Biochemist: The target is a DUF4062 domain-containing protein from Bacteroidota, and the binder is a nanobody.

Target sequence: MPAEAPIKIMLSSTVYGNQHNIESLYAILTGYGYKVLCSHKGTIYNIPGKSPEESCLAAVEECDFFLGIIFPYYGSGITHKEFERAVALNKPRGFLAHAHIPFLRTLLKQFMYDGNGDRTSFKLDKKTTVLDSLNVIDMYNLAVGDGKPLDKRIWAQEFTKYEVDGADFVRTQFEDVERFSNDLKALKNGK

Starting nanobody: DVQLVESGGGLVQPGGSLRLSCAASGDISKIQIYGWYRQAPGKQRELVATIRSNGNTDYADSVKGRFTISRDNAKNTVYLQMNSLRPEDTAVYYCNASNTFFPLRQSGYWGQGTLVTVSS

Predicted starting complex, target first:
């Protein structure tokens, strides 16, 4: 029985069109005994004199583990900033991504990036039903550590329908709280 | 539980080739990623190559173009084909398997290792 404070998980994802999936994930993780920081559920404390964005970024700093879910919808860019903060702070972190994202990344790579790995001026002229912004691919690259040495990279678990294959992967990662806690401690100690 | 058994190590001359095998058994249906690590005397263990369940592969810069990781699903075996071997490749090579966010670290399953010596 844990007598200590619950592990804090920052849940970072765009919500548009996926509210049910995010709410289900929140319920599952809280049911296991984690404290979930998620602005969608109002669990991030608003700090007087700070923007909602500043409060979300402070929550990234506070969390023990950062869980990012990359849907093919970029939103306002706040999720991307949360990813940037988590990576910059070297937070223990894990990602899931809709399978279209790494597929489109492979397809569009030669247009989006030059020989130095810098973004070109390539743009989508119109939104598509598959991907609303190329910025989602930039967010994915950040999450997986694209361009970094192999031992610094992190994979994002792919899903095609979150409530089916994505949710199953999440359960396997978190349902054994003691195992997850031990893995998290080992990661921090091993650097 | 998962058991990993490495084989195929040995003594080889510079420029030679070896193929390492990692036979996986047990509860392997949930494994998401396999990796090869190596540890040279007096050095820290380093990641060499990975293969994911979807077939995607990645390599350390020091071995890219010389080593190939592959997988035979029917035999539940992961291979590391090592070509153009150099004395610097001398190490104990370890297979690792994981089904968690914390892959390729202490939380995965490890084999006992197989020694590769590249020497004239």
């Amino acid at each position: 029985m844990p007598a200590e404070a619950p592990i804090k998980i920052m849940l970072s994802s765009t919500v548009y069109g996926n509210q049910h999936n995010i709410e289900s994930l929140y319920a599952i993780l809280t049911g296991y005994g984690y404290k979930v920081l998620c602005s969608h559920k109002g669990t991030i404390y608003n700090i007087p004199g700070k923007s909602p964005e500043e409060s979300c970024l402070a929550a990234v700093e506070e969390c023990d583990f950062f869980l990012g879910i990359i849907f093919p919808y970029y939103g306002s860019g706040i999720t991307h900033k949360e990813f940037e903060r988590a990576v910059a702070l070297n937070k223990p972190r894990g990602f899931l991504a809709h399978a279209h994202i790494p597929f489109l990344r492979t397809l569009l790579k030669q247009f989006m990036y030059d020989g130095n790995g810098d973004r070109t001026s390539f743009k989508l002229d119109k939104k598509t039903t598959v991907l609303d912004s190329l910025n989602v691919i930039d967010m994915y690259n950040l999450a997986v550590g694209d361009g970094k040495p192999l031992d610094k990279r992190i994979w994002a678990q792919e899903f095609t329908k979150y409530e089916v294959d994505g949710a199953d992967f999440v359960r396997t990662q978190f349902e054994d709280v003691e195992r997850f806690s031990n893995d998290l401690k080992a990661l921090k100690n091993g650097k | 539980d998962v058991q990993l058994v490495e084989s195929g190590g040995g003594l080889v001359q510079p420029g030679g080739s070896l193929r390492l095998s990692c036979a996986a058994s047990g509860d392997i249906s949930k494994i998401q990623i396999y990796g090869w690590y190596r540890q040279a005397p007096g050095k820290q263990r380093e990641l060499v190559a990975t293969i994911r369940s979807n077939g995607n592969t990645d390599y350390a810069d020091s071995v890219k173009g010389r080593f190939t990781i592959s997988r035979d699903n029917a035999k539940n075996t992961v291979y590391l084909q090592m070509n153009s071997l150099r004395p610097e490749d001398t190490a104990v090579y370890y297979c690792n398997a994981s089904n968690t966010f914390f892959p390729l670290r202490q939380s995965g399953y490890w084999g006992q290792g197989t020694l590769v010596t590249v020497s004239s």

Where do they meet?

Structural biologist: All structures and binding effects here come from structure prediction, not laboratory experiments. Numbering runs sequentially along each chain, without an antibody scheme. The nanobody's CDR3 lies against a largely hydrophobic patch of target strands and helices, including F65, L67, F169, F174 and F180. CDR1, CDR2 and the framework meet target L150, R153 and W155.

Biochemist: What happens with N56R, F101L and F102W together?

Structural biologist: Binder N56, in CDR2, has no steady partner. In CDR3, F101 nestles among target F65, L67, G94, F95, L96, F169, Q173 and F174, while F102 meets F65, F180, D183, L184 and L187. The combination is predicted to be damaging, so the starting design remains the current lead. No reliable pose emerges, and no single change can be blamed.

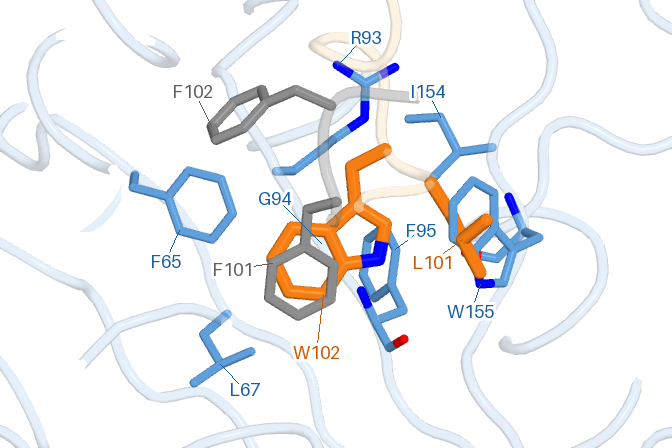
Binder changes F101L and F102W appear near target F65, L67 and W155, with old side chains gray, new ones orange and target residues blue. Each close-up shows one of several predicted models, with close polar atoms joined by dashes; the description keeps to bonds found in a majority of the models.

Biochemist: And D58H?

Structural biologist: D58, in CDR2, rests against target L150 and forms a salt bridge with R153. The variant is far less likely to bind, by the model, and cannot be placed confidently. Histidine lacks the negative charge, which probably costs the pairing with arginine.

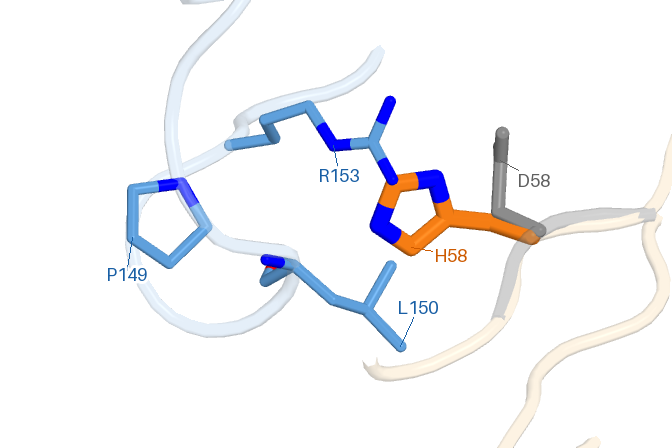
Binder change D58H is shown beside target P149, L150 and R153.

Biochemist: What about N54R?

Structural biologist: N54, also in CDR2, only grazes target E158. The change is predicted to be advantageous, and this becomes the current lead. R54 lies against E158 and forms a salt bridge, so its length and positive charge plausibly explain the gain.

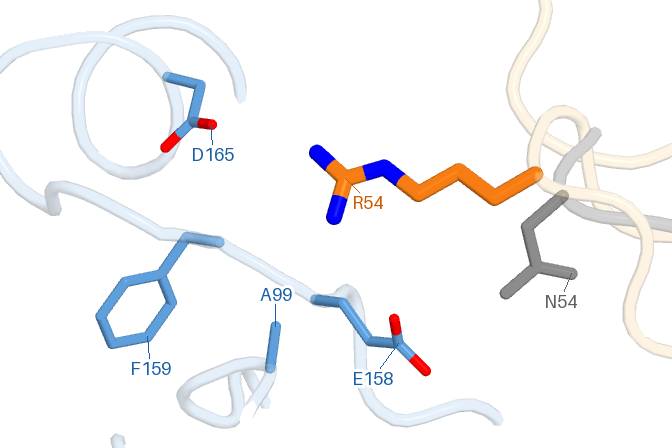
Binder change N54R is shown with target E158, F159 and D165.

Biochemist: How does N56R fare alone?

Structural biologist: In the current lead, N56 just brushes target E158. The variant is expected to be a weaker binder and is dropped. R56 hydrogen-bonds to target Y140, and binder N99 gains a hydrogen bond to target R179, so the contacts don't explain the decline.

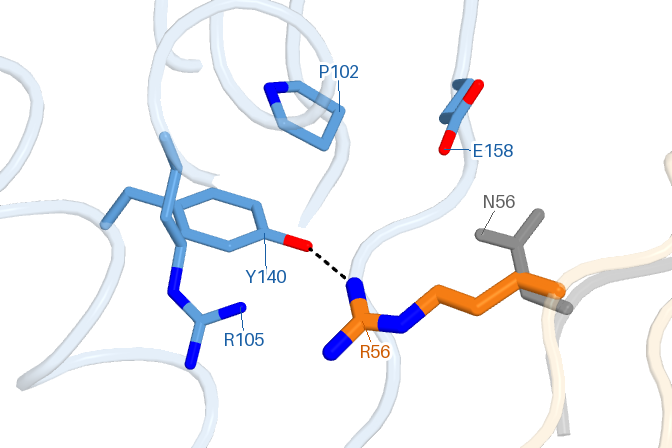
Binder change N56R appears near target R105, Y140 and E158.

Biochemist: Suppose the step combines T50G, R52F and F101L?

Structural biologist: In CDR2, T50 has no consistent contact and R52 leans on target W155, while F101 occupies the hydrophobic patch. This is predicted to be very damaging, with no dependable pose. Losing arginine against the tryptophan ring or shrinking F101 could contribute, but this step doesn't separate them.

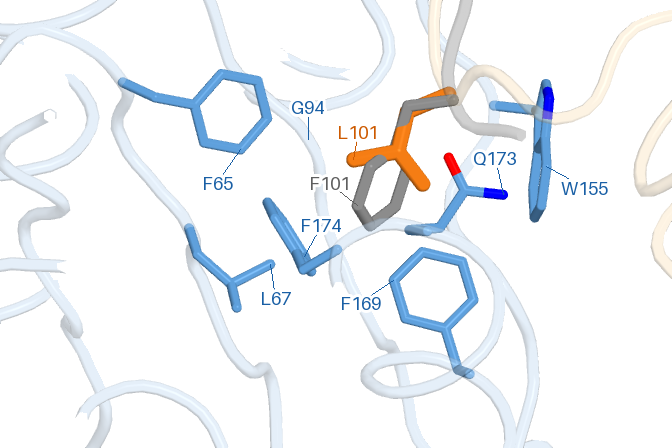
Binder change F101L is shown among target F65, L67, F169 and F174.

Biochemist: What does L104P do?

Structural biologist: L104, in CDR3, makes no lasting target contact. Proline is predicted to be tolerated, with about the same outcome, so the current lead keeps leucine. P104 touches target D183, A186 and L187, but binder F101 loses F65 and L67 while gaining W155. Gains and losses may cancel.

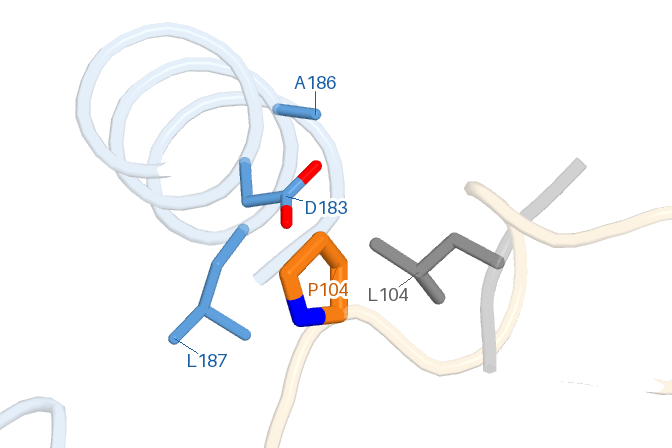
Binder change L104P appears beside target D183, A186 and L187.

Biochemist: And F101L by itself?

Structural biologist: The F101 ring sits in the hydrophobic patch, and its backbone hydrogen-bonds to target Q173. With leucine, the design is less likely to bind, by the model. The backbone bond and F169 contact survive, but L101 otherwise turns to target W155, A156 and Q157. Binder F102 moves onto G94, Q173 and F174, leaving F180, D183 and L187. Leucine seems too small for the space, drawing its neighbour in.

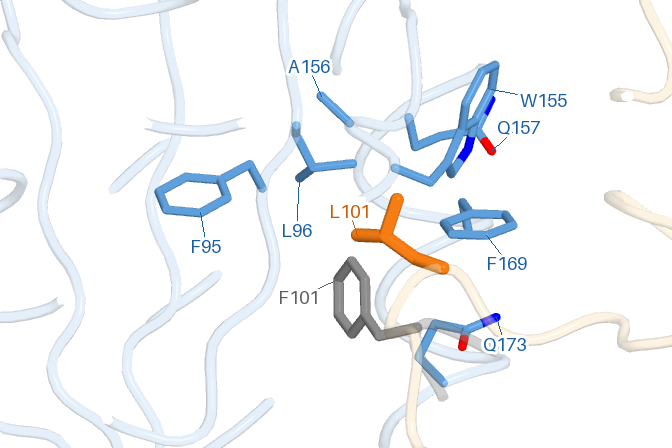
Binder change F101L is shown with target W155, A156, Q157 and F169.

Biochemist: What comes of D58Q?

Structural biologist: D58 touches target L150 and pairs with R153. The variant is expected to be a much weaker binder, and its placement is uncertain. Glutamine can hydrogen-bond but is neutral, so, as with histidine, the missing charge is the likely cause.

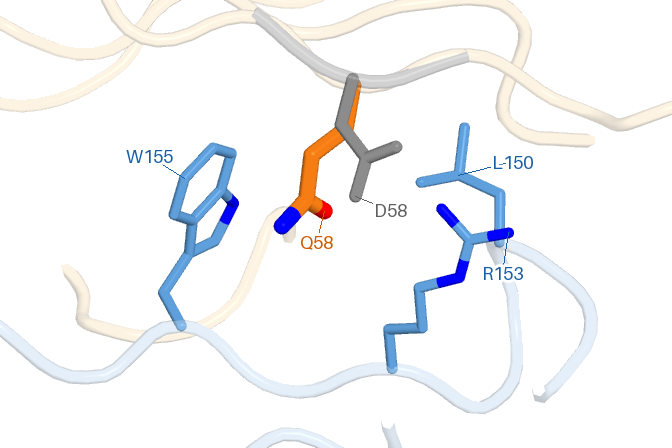
Binder change D58Q appears near target L150, R153 and W155.

Biochemist: How about D58V with F101N?

Structural biologist: D58 supplies the salt bridge to target R153, and F101 the ring against F65, F169 and F174. The pair is predicted to be severely damaging. No trustworthy pose results, presumably because a charge pair and a hydrophobic anchor disappear together.

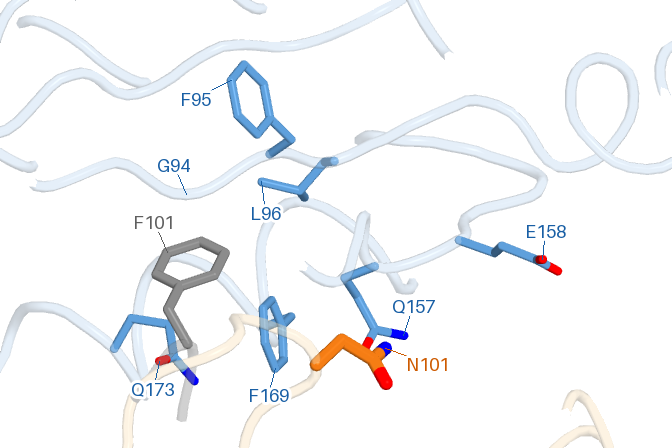
Binder change F101N is shown among target F95, L96, F169 and Q173.

Biochemist: What about T50Y, T100H and F101S?

Structural biologist: T50 has no regular partner, T100 in CDR3 skims target Q173 and R179, and F101 fills the hydrophobic patch. This design is less likely to bind, by the model. In a shifted pose, Y50 meets target L150 and W155, H100 hydrogen-bonds to Q173 and D183, and S101 makes backbone hydrogen bonds to W155 and Q173. Binder F102 loses D183 and L187. The additions apparently cannot replace the lost hydrophobic packing.

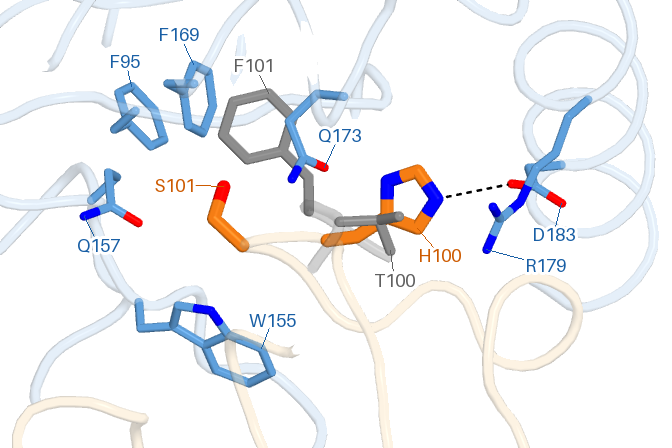
Binder changes F101S and T100H appear with target W155, Q173 and D183.

Biochemist: And N56K?

Structural biologist: N56 is at the edge of contact with target E158. Lysine is predicted to be damaging, and it too only grazes E158. The contacts offer no clear cause, though with arginine also unfavorable, extra positive charge near binder R54 may be unwelcome.

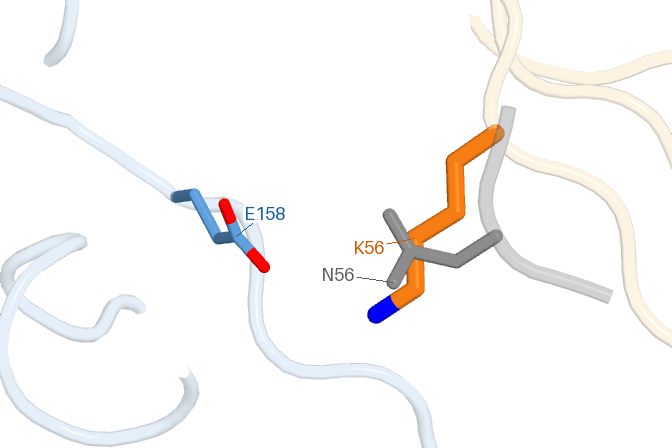
Binder change N56K is shown beside target E158.

Biochemist: How does L104M turn out?

Structural biologist: L104 has no stable hold on the target. The methionine variant is expected to be a weaker binder. M104 reaches target L187, while binder F101 gains W155 and Q157 and loses F65. The tolerated proline also costs that F65 contact, so the reason is unclear.

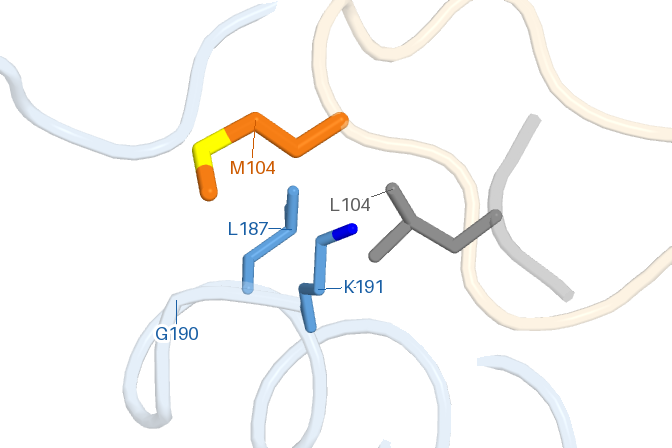
Binder change L104M appears near target L187, G190 and K191.

Biochemist: What if R54N accompanies F101L and F102W?

Structural biologist: R54 pairs with target E158, and the two phenylalanines cover the hydrophobic patch. The result is far less likely to bind, by the model, with no convincing pose. Undoing the favorable arginine probably compounds the cost of F101L, while the tryptophan's part is unresolved.

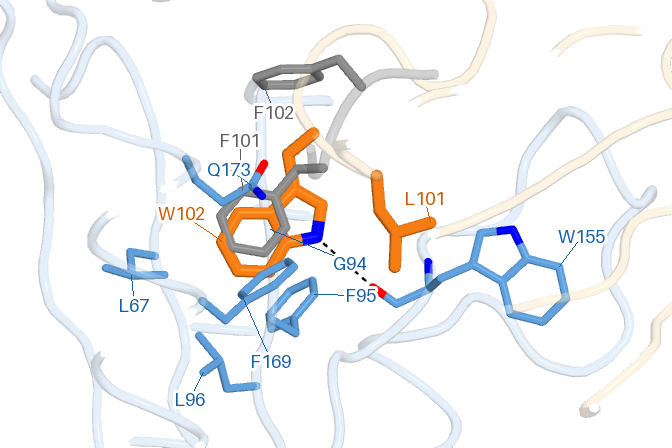
Binder changes F101L and F102W are shown with target L67, F95, W155 and F169.

Biochemist: And R52I, D58W and F102Y?

Structural biologist: R52 touches target W155, D58 pairs with R153, and F102 lies against F65 and the helix carrying F180. This step is predicted to be highly damaging, and the binder finds no reliable position. That fits the other D58 replacements, although any of these changes could contribute. The current lead still carries only N54R.

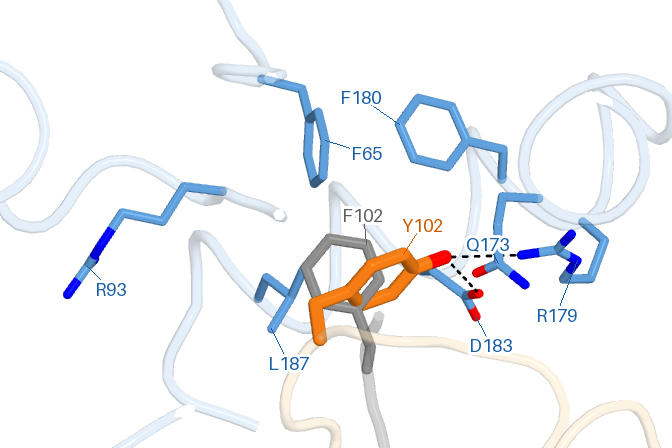
Binder change F102Y appears among target F65, F180, D183 and L187.

Biochemist: What happens with Q32Y, R52H and N99I?

Structural biologist: In the current lead, Q32 of CDR1 hydrogen-bonds to target Q157 and touches F169, R52 rests on W155, and N99 of CDR3 makes a backbone hydrogen bond to Q173. The variant is expected to be a stronger binder and becomes the current lead. The pose shifts, with Y32, H52 and N56 all against target W155, although binder F101 loses L67. The Q157 and Q173 bonds persist, I99 adds packing against target R179, and binder Y59 gains a backbone hydrogen bond to R153. Rings around the tryptophan may help, but the credit belongs to the set.

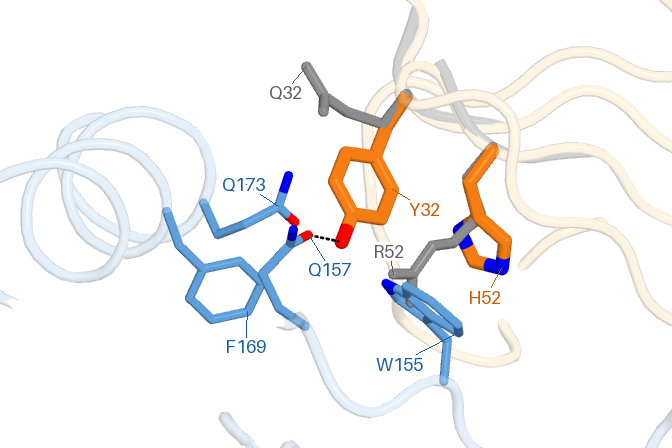
Binder changes Q32Y and R52H are shown with target W155, Q157 and F169.

Biochemist: How about T100N with F102W?

Structural biologist: T100 lightly touches target Q173, R179 and D183, and F102 contacts F65, F180, D183 and L184. The pair is more likely to bind, by the model, and joins the current lead. N100 hydrogen-bonds to R179 and D183, W102 keeps the old contacts and adds L187, and binder F101 picks up L67 and F95. An amide plausibly suits the charged residues and a larger ring the hydrophobic surface, though neither change is isolated.

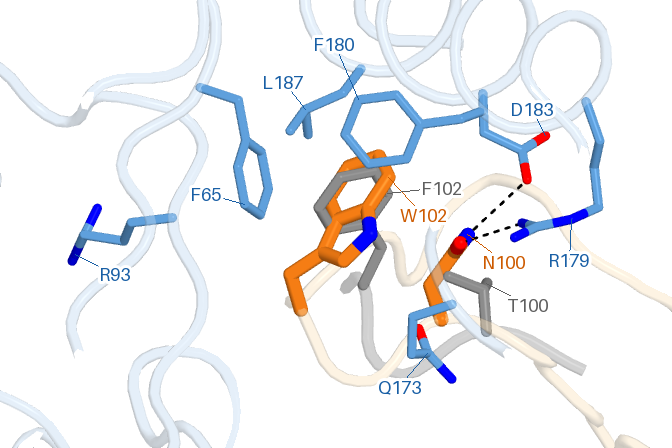
Binder changes T100N and F102W appear beside target F65, R179, D183 and L187.

Biochemist: What do I33L and F101L do?

Structural biologist: I33, in CDR1, sits against target W155, and F101 spans the hydrophobic patch. This is expected to be a much weaker binder and is set aside. L33 has no steady contact, and L101 merely brushes Q173. Binder W102 moves toward target L67 and G94, and the hydrogen bonds to Q157 and R179 vanish. Losing the phenylalanine again seems to unsettle its neighbours, perhaps aggravated by I33L.

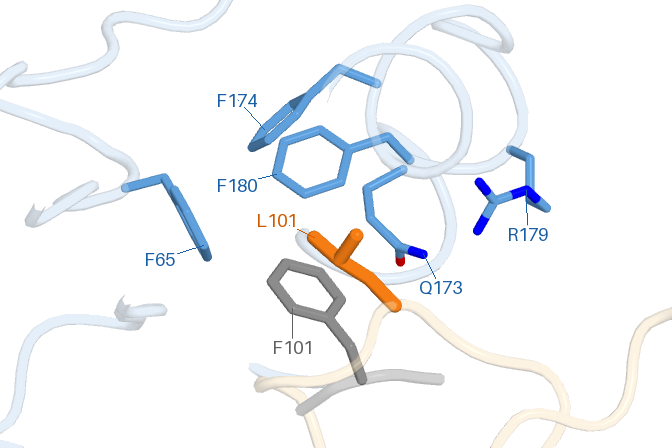
Binder change F101L is shown near target F65, Q173 and F174.

Biochemist: And Y32P with N56R?

Structural biologist: Y32 hydrogen-bonds to target Q157 and touches F169, while N56 rests on W155. The step is predicted to be damaging. P32 contacts W155 and F169 without the hydrogen bond, and R56 leaves W155 for target P102 and a salt bridge with E158. Either the lost bond or the arginine, already unfavorable alone, could be responsible.

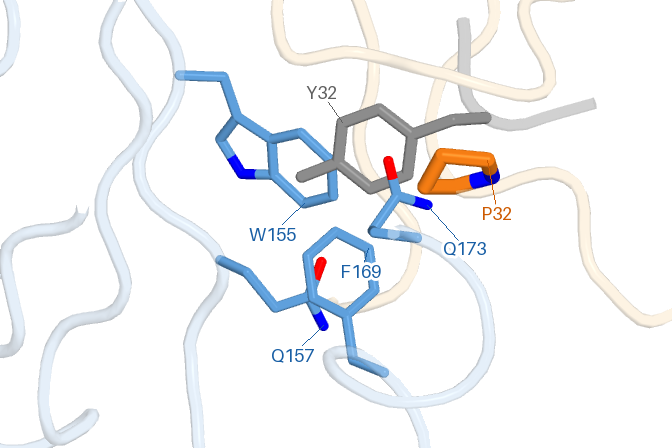
Binder change Y32P appears with target W155, Q157 and F169.

Biochemist: Which design comes out best overall?

Structural biologist: The one carrying Q32Y, R52H, N54R, N99I, T100N and F102W. It is far more likely to bind than the start, by the model, though confidence in its predicted interface is moderate.

Its sequence: DVQLVESGGGLVQPGGSLRLSCAASGDISKIYIYGWYRQAPGKQRELVATIHSRGNTDYADSVKGRFTISRDNAKNTVYLQMNSLRPEDTAVYYCNASINFWPLRQSGYWGQGTLVTVSS

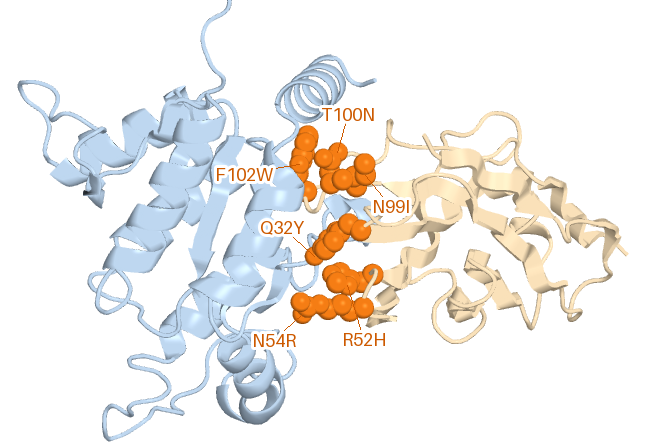
The whole final complex shows the target in pale blue and the binder in pale orange, with side chains that differ from the start as orange spheres.

Biochemist: So what does this target want from a binder?

Structural biologist: The predictions favor large aromatic side chains in CDR3: phenylalanine at binder position 101, against target F65, L67, F169 and F174, and tryptophan or phenylalanine at 102, toward F180 and L187. They also favor aspartate at binder position 58, opposite target R153. Every variant replacing D58 or F101 is predicted to bind less well, even with a change as mild as F101L.

Around those anchors, the predictions favor arginine at binder position 54, near target E158, although that salt bridge is not a steady feature of the final interface. Other support comes only from combined changes: binder Y32 and H52 near target Q157 and W155, I99 against R179, and N100 hydrogen-bonding to R179 and D183.

They disfavor arginine or lysine at binder position 56 and methionine at 104. Added contacts alone are a poor guide, since several variants gain hydrogen bonds or salt bridges and are still expected to be weaker binders.